# Substitutions in a nanobody against ribosome-binding factor A

The target was ribosome-binding factor A from Gammaproteobacteria: MKMSKTIKKLNDRLVIAVEKLAVQAKEELPGFARLEHSVKFDLFPGSLLVSCYFETHDDLDKAKSSEKKYQKKLHNMLMKQGILLKEPTHNLKFYVQPKTEQSA

The starting nanobody, numbered sequentially rather than by an antibody scheme, was: QVQLVESGGGSVQAGGSLRLSCAASGNIRSIKAMGWFRQGPGKEREGVASIFTSDGDAYYTDSVKGRFTISQDNAKNTIYLQMNSLKPEDTAMYFCAGLPIEGLITFDPDFYDYWGRGTQVTVSS

Predicted starting complex, target first:
Amino acid sequence: MKMSKTIKKLNDRLVIAVEKLAVQAKEELPGFARLEHSVKFDLFPGSLLVSCYFETHDDLDKAKSSEKKYQKKLHNMLMKQGILLKEPTHNLKFYVQPKTEQSA
Amino acid sequence: QVQLVESGGGSVQAGGSLRLSCAASGNIRSIKAMGWFRQGPGKEREGVASIFTSDGDAYYTDSVKGRFTISQDNAKNTIYLQMNSLKPEDTAMYFCAGLPIEGLITFDPDFYDYWGRGTQVTVSS
Repeated sequence: MKMSKTIKKLNDRLVIAVEKLAVQAKEELPGFARLEHSVKFDLFPGSLLVSCYFETHDDLDKAKSSEKKYQKKLHNMLMKQGILLKEPTHNLKFYVQPKTEQSA
Repeated sequence: QVQLVESGGGSVQAGGSLRLSCAASGNIRSIKAMGWFRQGPGKEREGVASIFTSDGDAYYTDSVKGRFTISQDNAKNTIYLQMNSLKPEDTAMYFCAGLPIEGLITFDPDFYDYWGRGTQVTVSS
């Protein structure tokens, strides 16, 4: 896929925002494993999803009340990178980490 | 290829009005938002206004809210900047710019792929 200068810059700044959010999540959320993100720029901004993975279902259950807080934190991190979304959506969700990926 | 050509610049006394035009040609379907930037003497390029080509929703920097209006005529692939109540600090080279991403509101010039050559606006006191 060809990537315009603008799309490349947006992608680079999304990475920075997600990395900064992961630092906060590691400090604040017991059982936090990692963040991943996905985006399709022809369906932006609604296609942006940051997946926040927890080690166990119990970890996720205990963290569930923070999901909305972390959605807002994501949008603030994006704003600090110059990314303001026309129509903000739910761009962050909490999941339990797939068990097969942790043995590596 | 996208080409943007500005027109409508000139000299005016403080309190006056000017209307800028920016005509787009070439691969215009790649443009999802257009905007106006300006650069005054010895200053960095700054955002003024932007508009999404799909629905005409417009956004402004605080320094021009209430005085400037961005609009579009999609049949002519043209955007406009109506500048009212002009002040000497509005003196600048005004640039038209285009952005290939729907739903991104930004006045950071680094996000704009396409640029015109500019048109000069001079506001005298």

Every structure and binding outcome here came from computation, and none was measured.

1. In the I101M/L104V/I105E variant, predicted recognition of the target was far poorer than in the starting sequence. In the binder's CDR3, Ile101 had rested against target Thr6, Ile7, Leu10 and Phe44, and Leu104 against target Ile83. Binder Ile105 had contacted target Leu84 and Lys86, sharing a backbone hydrogen bond with the former. The variant could not be placed reliably, so no single substitution could be blamed.

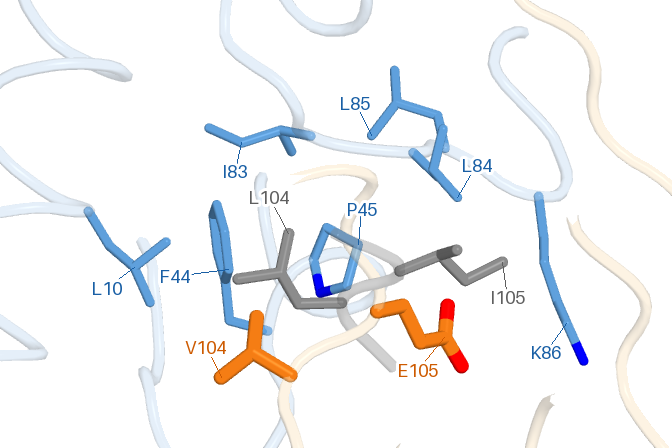
I105E and L104V near target Ile83, Leu84 and Lys86, with old side chains gray, new ones orange and target residues blue. Each close-up shows one of several predicted models, with close polar atoms joined by dashes; the text counts only contacts that most of the models share.

2. For L104V/F111E/Y112N, the computed binding outlook was strongly negative. Binder Phe111 had lain along a target helix at Thr6, Lys9, Leu10 and Arg13, whereas binder Tyr112 only grazed Thr6. No dependable complex emerged, but trading a well-packed ring for a carboxylate was a plausible cost.

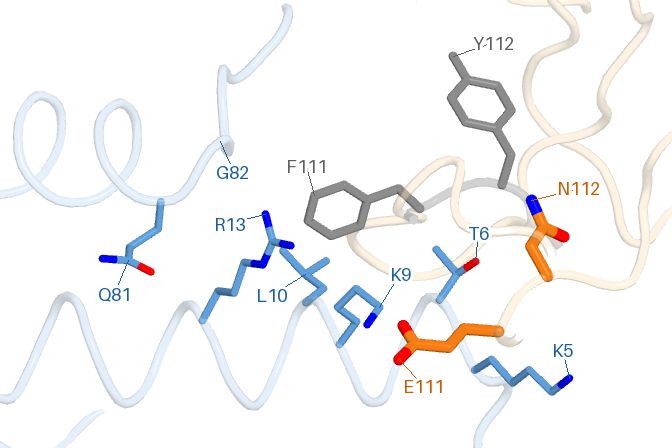
F111E and Y112N, overlaid on the parent's pose, near target Thr6, Lys9, Leu10 and Arg13.

3. With E102Y/I105M/D108E, predicted binding deteriorated sharply versus the parent sequence. Binder Glu102 had only brushed target Phe44 and Pro45, while binder Asp108 formed a salt bridge with target Arg13. Glutamate kept that charge on a longer arm, but the variant's position was too uncertain to explain the loss.

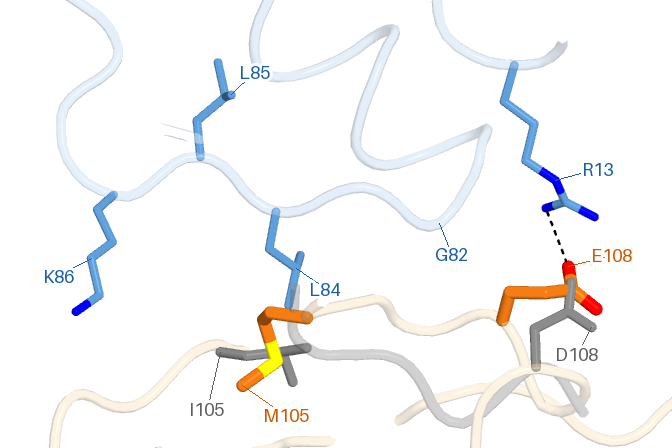
I105M and D108E near target Arg13, Leu84 and Lys86.

4. Carrying F52R/I105E/F111W, the binder was expected to attach more firmly, and this became the parent sequence. Its Trp111 kept the phenylalanine's contacts, and the larger ring also reached target Ile83. The backbone pairing shifted: binder Glu105 hydrogen-bonded to target Gly82, and binder Gly103 to target Leu84. Binder Ile101 also gained contact with target Phe41. In CDR2, Arg52 put a like charge beside target Lys86, where Phe52 had packed, and binder Asp55 and Asp57 lost their salt bridges to that lysine. The CDR3 gains may have outweighed these costs, though no substitution was tested alone.

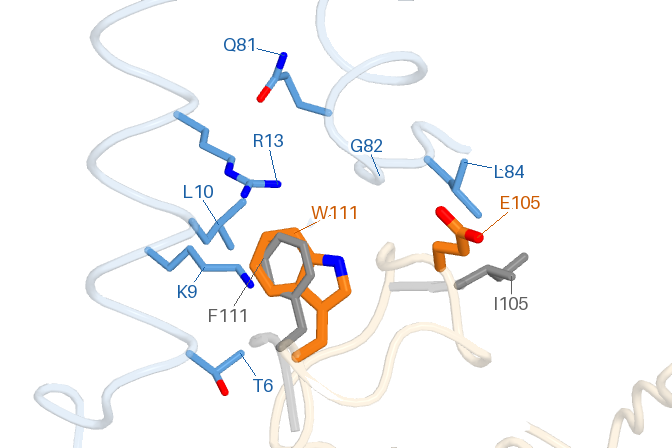
F111W and I105E near target Leu10, Arg13, Gly82 and Leu84.

5. After P100A/W111D, the binder was predicted to bind much less readily. Its Pro100 had touched target Thr6, and its Trp111 had spanned the target helix and Ile83. No reliable arrangement was found, perhaps because a small, charged aspartate could not cover the surface left by the indole.

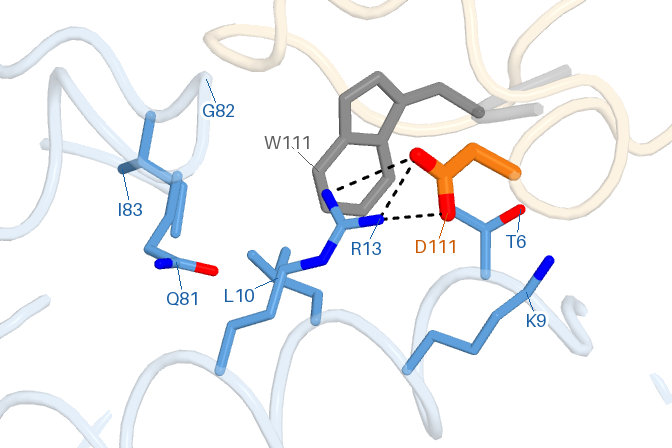
W111D near target Lys9, Leu10, Arg13 and Ile83.

6. In the L99Q/L104V variant, predicted recognition improved over the parent sequence, and both substitutions were kept. Binder position 99 had no steady target contact before or after. The shorter Val104 only skimmed target Gly82, Ile83 and Leu84, where leucine had packed against Ile83, and binder Trp111 lost its backbone hydrogen bond to target Thr6. These contacts did not explain the gain.

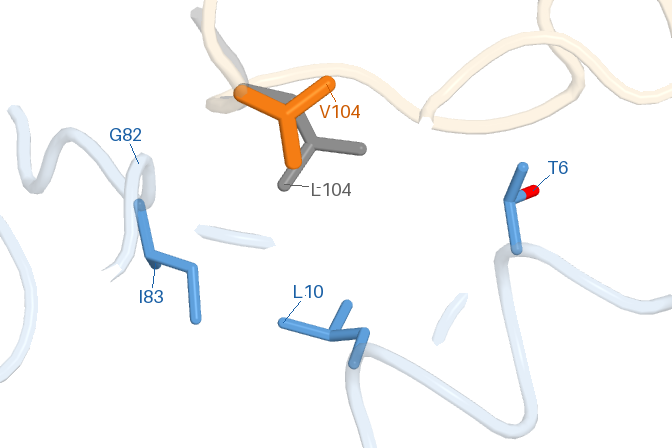
L104V near target Gly82 and Ile83.

7. The modelled outlook for I101R/W111F was strongly negative, with no trustworthy placement of the binder. Its Ile101 had sat against target Ile7 and Leu10, a nonpolar patch probably ill suited to arginine's charge. Phenylalanine at 111 offered less surface than tryptophan, although the starting design had accommodated it.

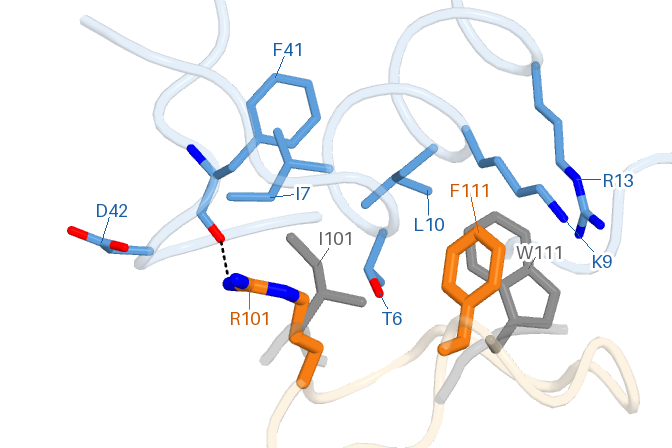
W111F and I101R near target Thr6, Ile7, Leu10 and Arg13.

8. With E102V/G103W, computed binding fell far below that of the parent sequence. Binder Trp103 kept the backbone bond to target Leu84 and added packing against target Pro45 and Lys86, while binder Val102 scarcely met target Phe44. However, binder Trp111 lost its packing against target Arg13. The added bulk may have displaced the loop.

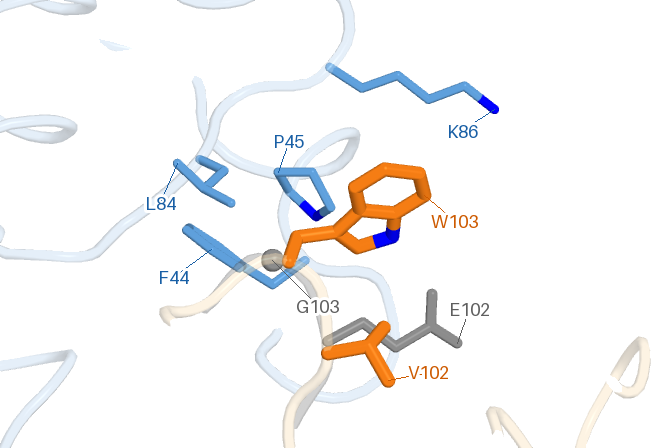
G103W and E102V near target Phe44, Pro45, Leu84 and Lys86.

9. Carrying P100H/E102F, the binder was expected to attach less firmly. Its His100 packed against target Ile7, which proline had only brushed in this parent. Binder Phe102, like the glutamate before it, hardly touched target Phe44 and Pro45, so its ring found little to pack against. The contacts gave no clear cause for the decline.

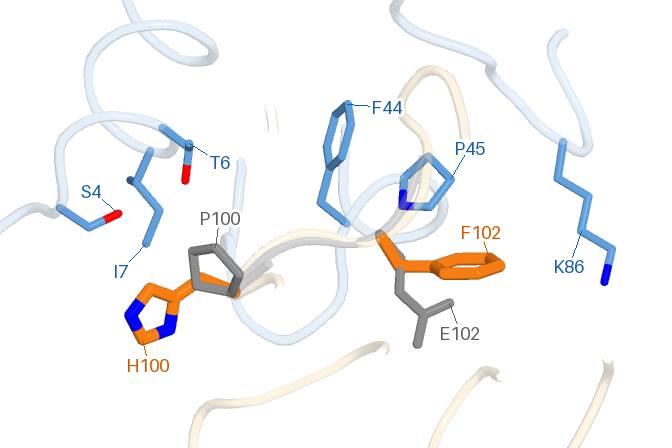
P100H and E102F near target Ile7, Phe44 and Pro45.

10. After A33T/I101M, the binder was predicted to bind more readily, and this design became the parent sequence. Its Met101 kept contact with target Ile7 and Leu10 and added Thr6, suggesting that a flexible, unbranched chain suited this helix face. Position 33 in CDR1 made no steady contact either way, but an indirect effect remained possible. I101M had also been part of the unfavorable first design, so the accompanying residues evidently mattered.

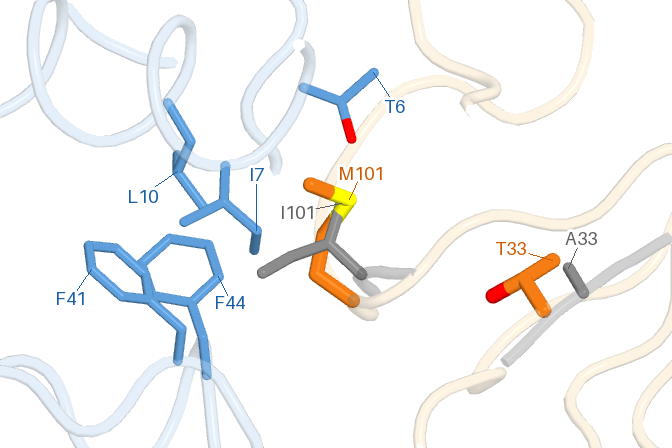
I101M and A33T, shown with target Thr6, Ile7 and Leu10.

11. In the G103P/Y112L variant, predicted recognition was far poorer than in the parent sequence. Binder Gly103 had paired its backbone with target Leu84, while binder Tyr112 only grazed target Lys5 and Thr6. Proline restricts the backbone and lacks an amide hydrogen, so it may have disrupted that pairing, though no reliable structure was available to show it.

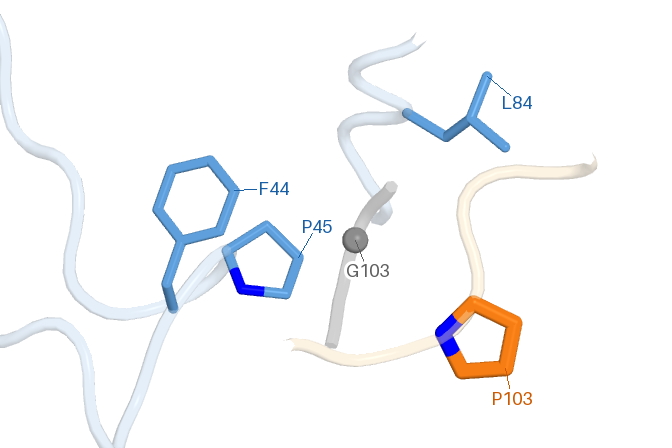
G103P, overlaid on the parent's pose, near target Phe44, Pro45 and Leu84.

12. For M101L/E102P, the predicted outlook was strongly negative. Binder Leu101 contacted the same residues as methionine, and binder Pro102 lightly touched target Phe41, Asp42 and Phe44. The losses lay elsewhere: binder Lys32, Pro100 and Trp111 no longer packed against target Asp42, Ile7 and Arg13, respectively. A stiffened or reshaped CDR3 could account for such scattered changes.

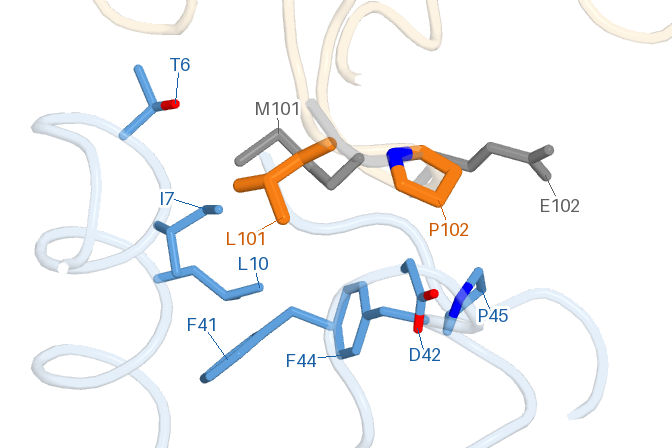
M101L and E102P near target Ile7, Leu10, Asp42 and Phe44.

13. With G103Y/V104Y, modelled binding deteriorated steeply, and the complex was left uncertain. The binder's small Gly103 and Val104 had run alongside target Gly82 to Leu84. Adjacent aromatic side chains may have crowded the close approach needed for backbone hydrogen bonds.

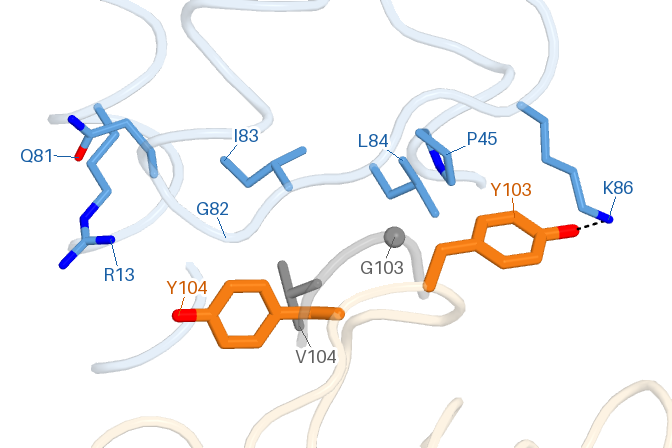
G103Y and V104Y near target Gly82, Ile83 and Leu84.

14. Carrying D110L/Y112W, the binder was expected to attach far less firmly. In the parent sequence both residues only skimmed target Lys5 and Thr6, with binder Asp110 also near target Lys9. Removing a negative charge beside lysines may have hurt, but such light contacts and an unsettled model left the size of the loss unexplained.

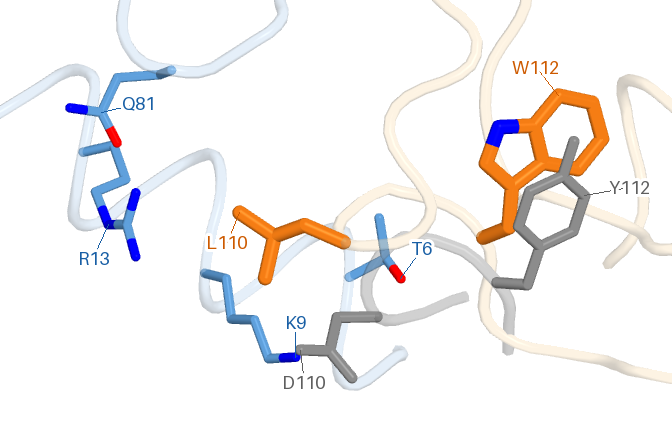
D110L and Y112W near target Thr6, Lys9 and Arg13.

15. After G103N/D110G/Y112N, the binder was predicted to bind much less readily and could not be positioned with confidence. It gave up glycine's flexibility opposite target Leu84, along with a charge and a ring near target Lys5 and Thr6. Any of these could have contributed.

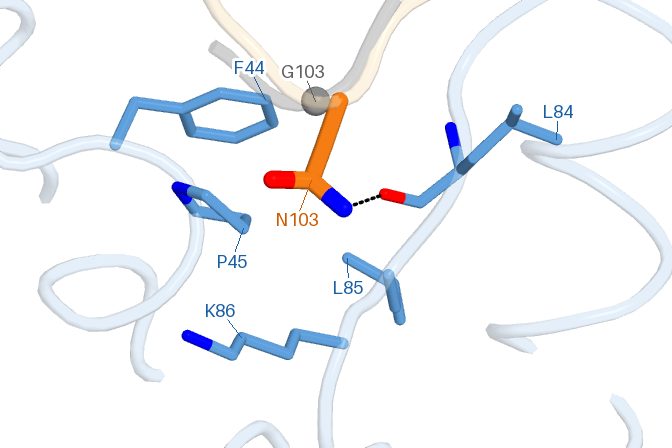
G103N near target Pro45, Leu84 and Lys86.

16. In the K32N/V104H variant, computed recognition was far poorer, with no dependable bound arrangement. Lys32 in CDR1 had rested against target Asp42, and asparagine removed both its reach and its complementary charge. Binder His104 also introduced a larger, polar group where valine had skirted target Ile83.

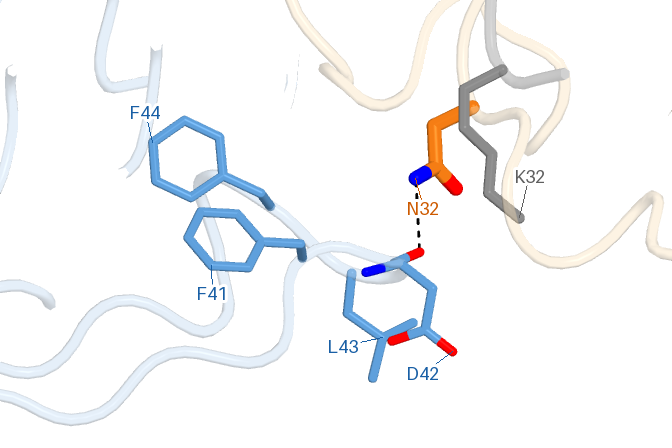
K32N near target Phe41, Asp42 and Phe44.

17. With E105Y/D113Q, predicted binding dropped far below that of the parent sequence. Binder Glu105 had shared a backbone bond with target Gly82, and binder Asp113 had hydrogen-bonded to target Ser4 and Thr6, including the Thr6 backbone. A short carboxylate suits the start of a helix, and the longer, neutral glutamine may have fitted poorly, but the variant yielded no reliable structure to confirm this.

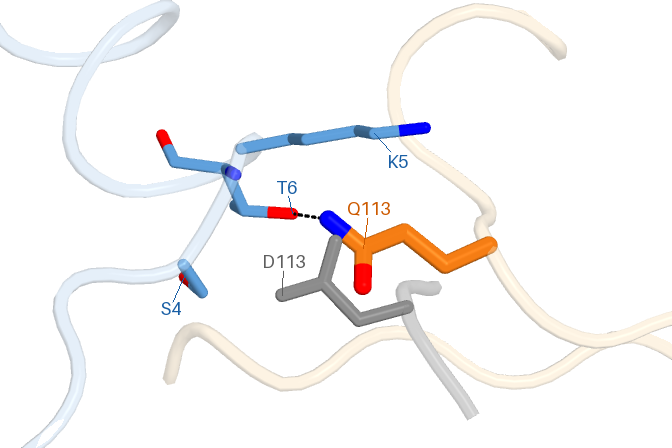
D113Q near target Ser4, Lys5 and Thr6.

Design 10 was the best overall, with predicted binding far better than at the start and a confidently modelled interface. It carried A33T/F52R/L99Q/I101M/L104V/I105E/F111W: QVQLVESGGGSVQAGGSLRLSCAASGNIRSIKTMGWFRQGPGKEREGVASIRTSDGDAYYTDSVKGRFTISQDNAKNTIYLQMNSLKPEDTAMYFCAGQPMEGVETFDPDWYDYWGRGTQVTVSS

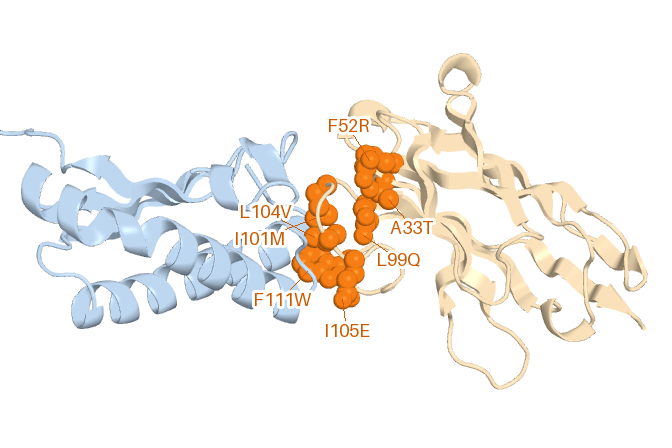
The whole final complex, with the target pale blue, the binder pale orange and side chains that differ from the start as orange spheres.

The predictions favored a binder whose CDR3 covered the target helix from Thr6 to Arg13 while pairing its backbone with target Gly82 and Leu84. On the binder, this meant a flexible hydrophobic side chain at 101 (methionine), a large aromatic at 111 (tryptophan), glycine at 103 and a compact residue at 104. Binder Glu105 bonded through its backbone, Asp113 supplied hydrogen bonds to target Ser4 and Thr6, Pro100 met target Ile7, and Lys32 met target Asp42.

The predictions disfavored designs with charge at binder positions 101 or 111, any tested replacement of Glu102 or Gly103, rings at 104, or loss of Lys32 or Asp113. Designs altering the lightly contacting Asp110 or Tyr112 also fared poorly. Because substitutions always came in groups, each single-position preference remained an inference.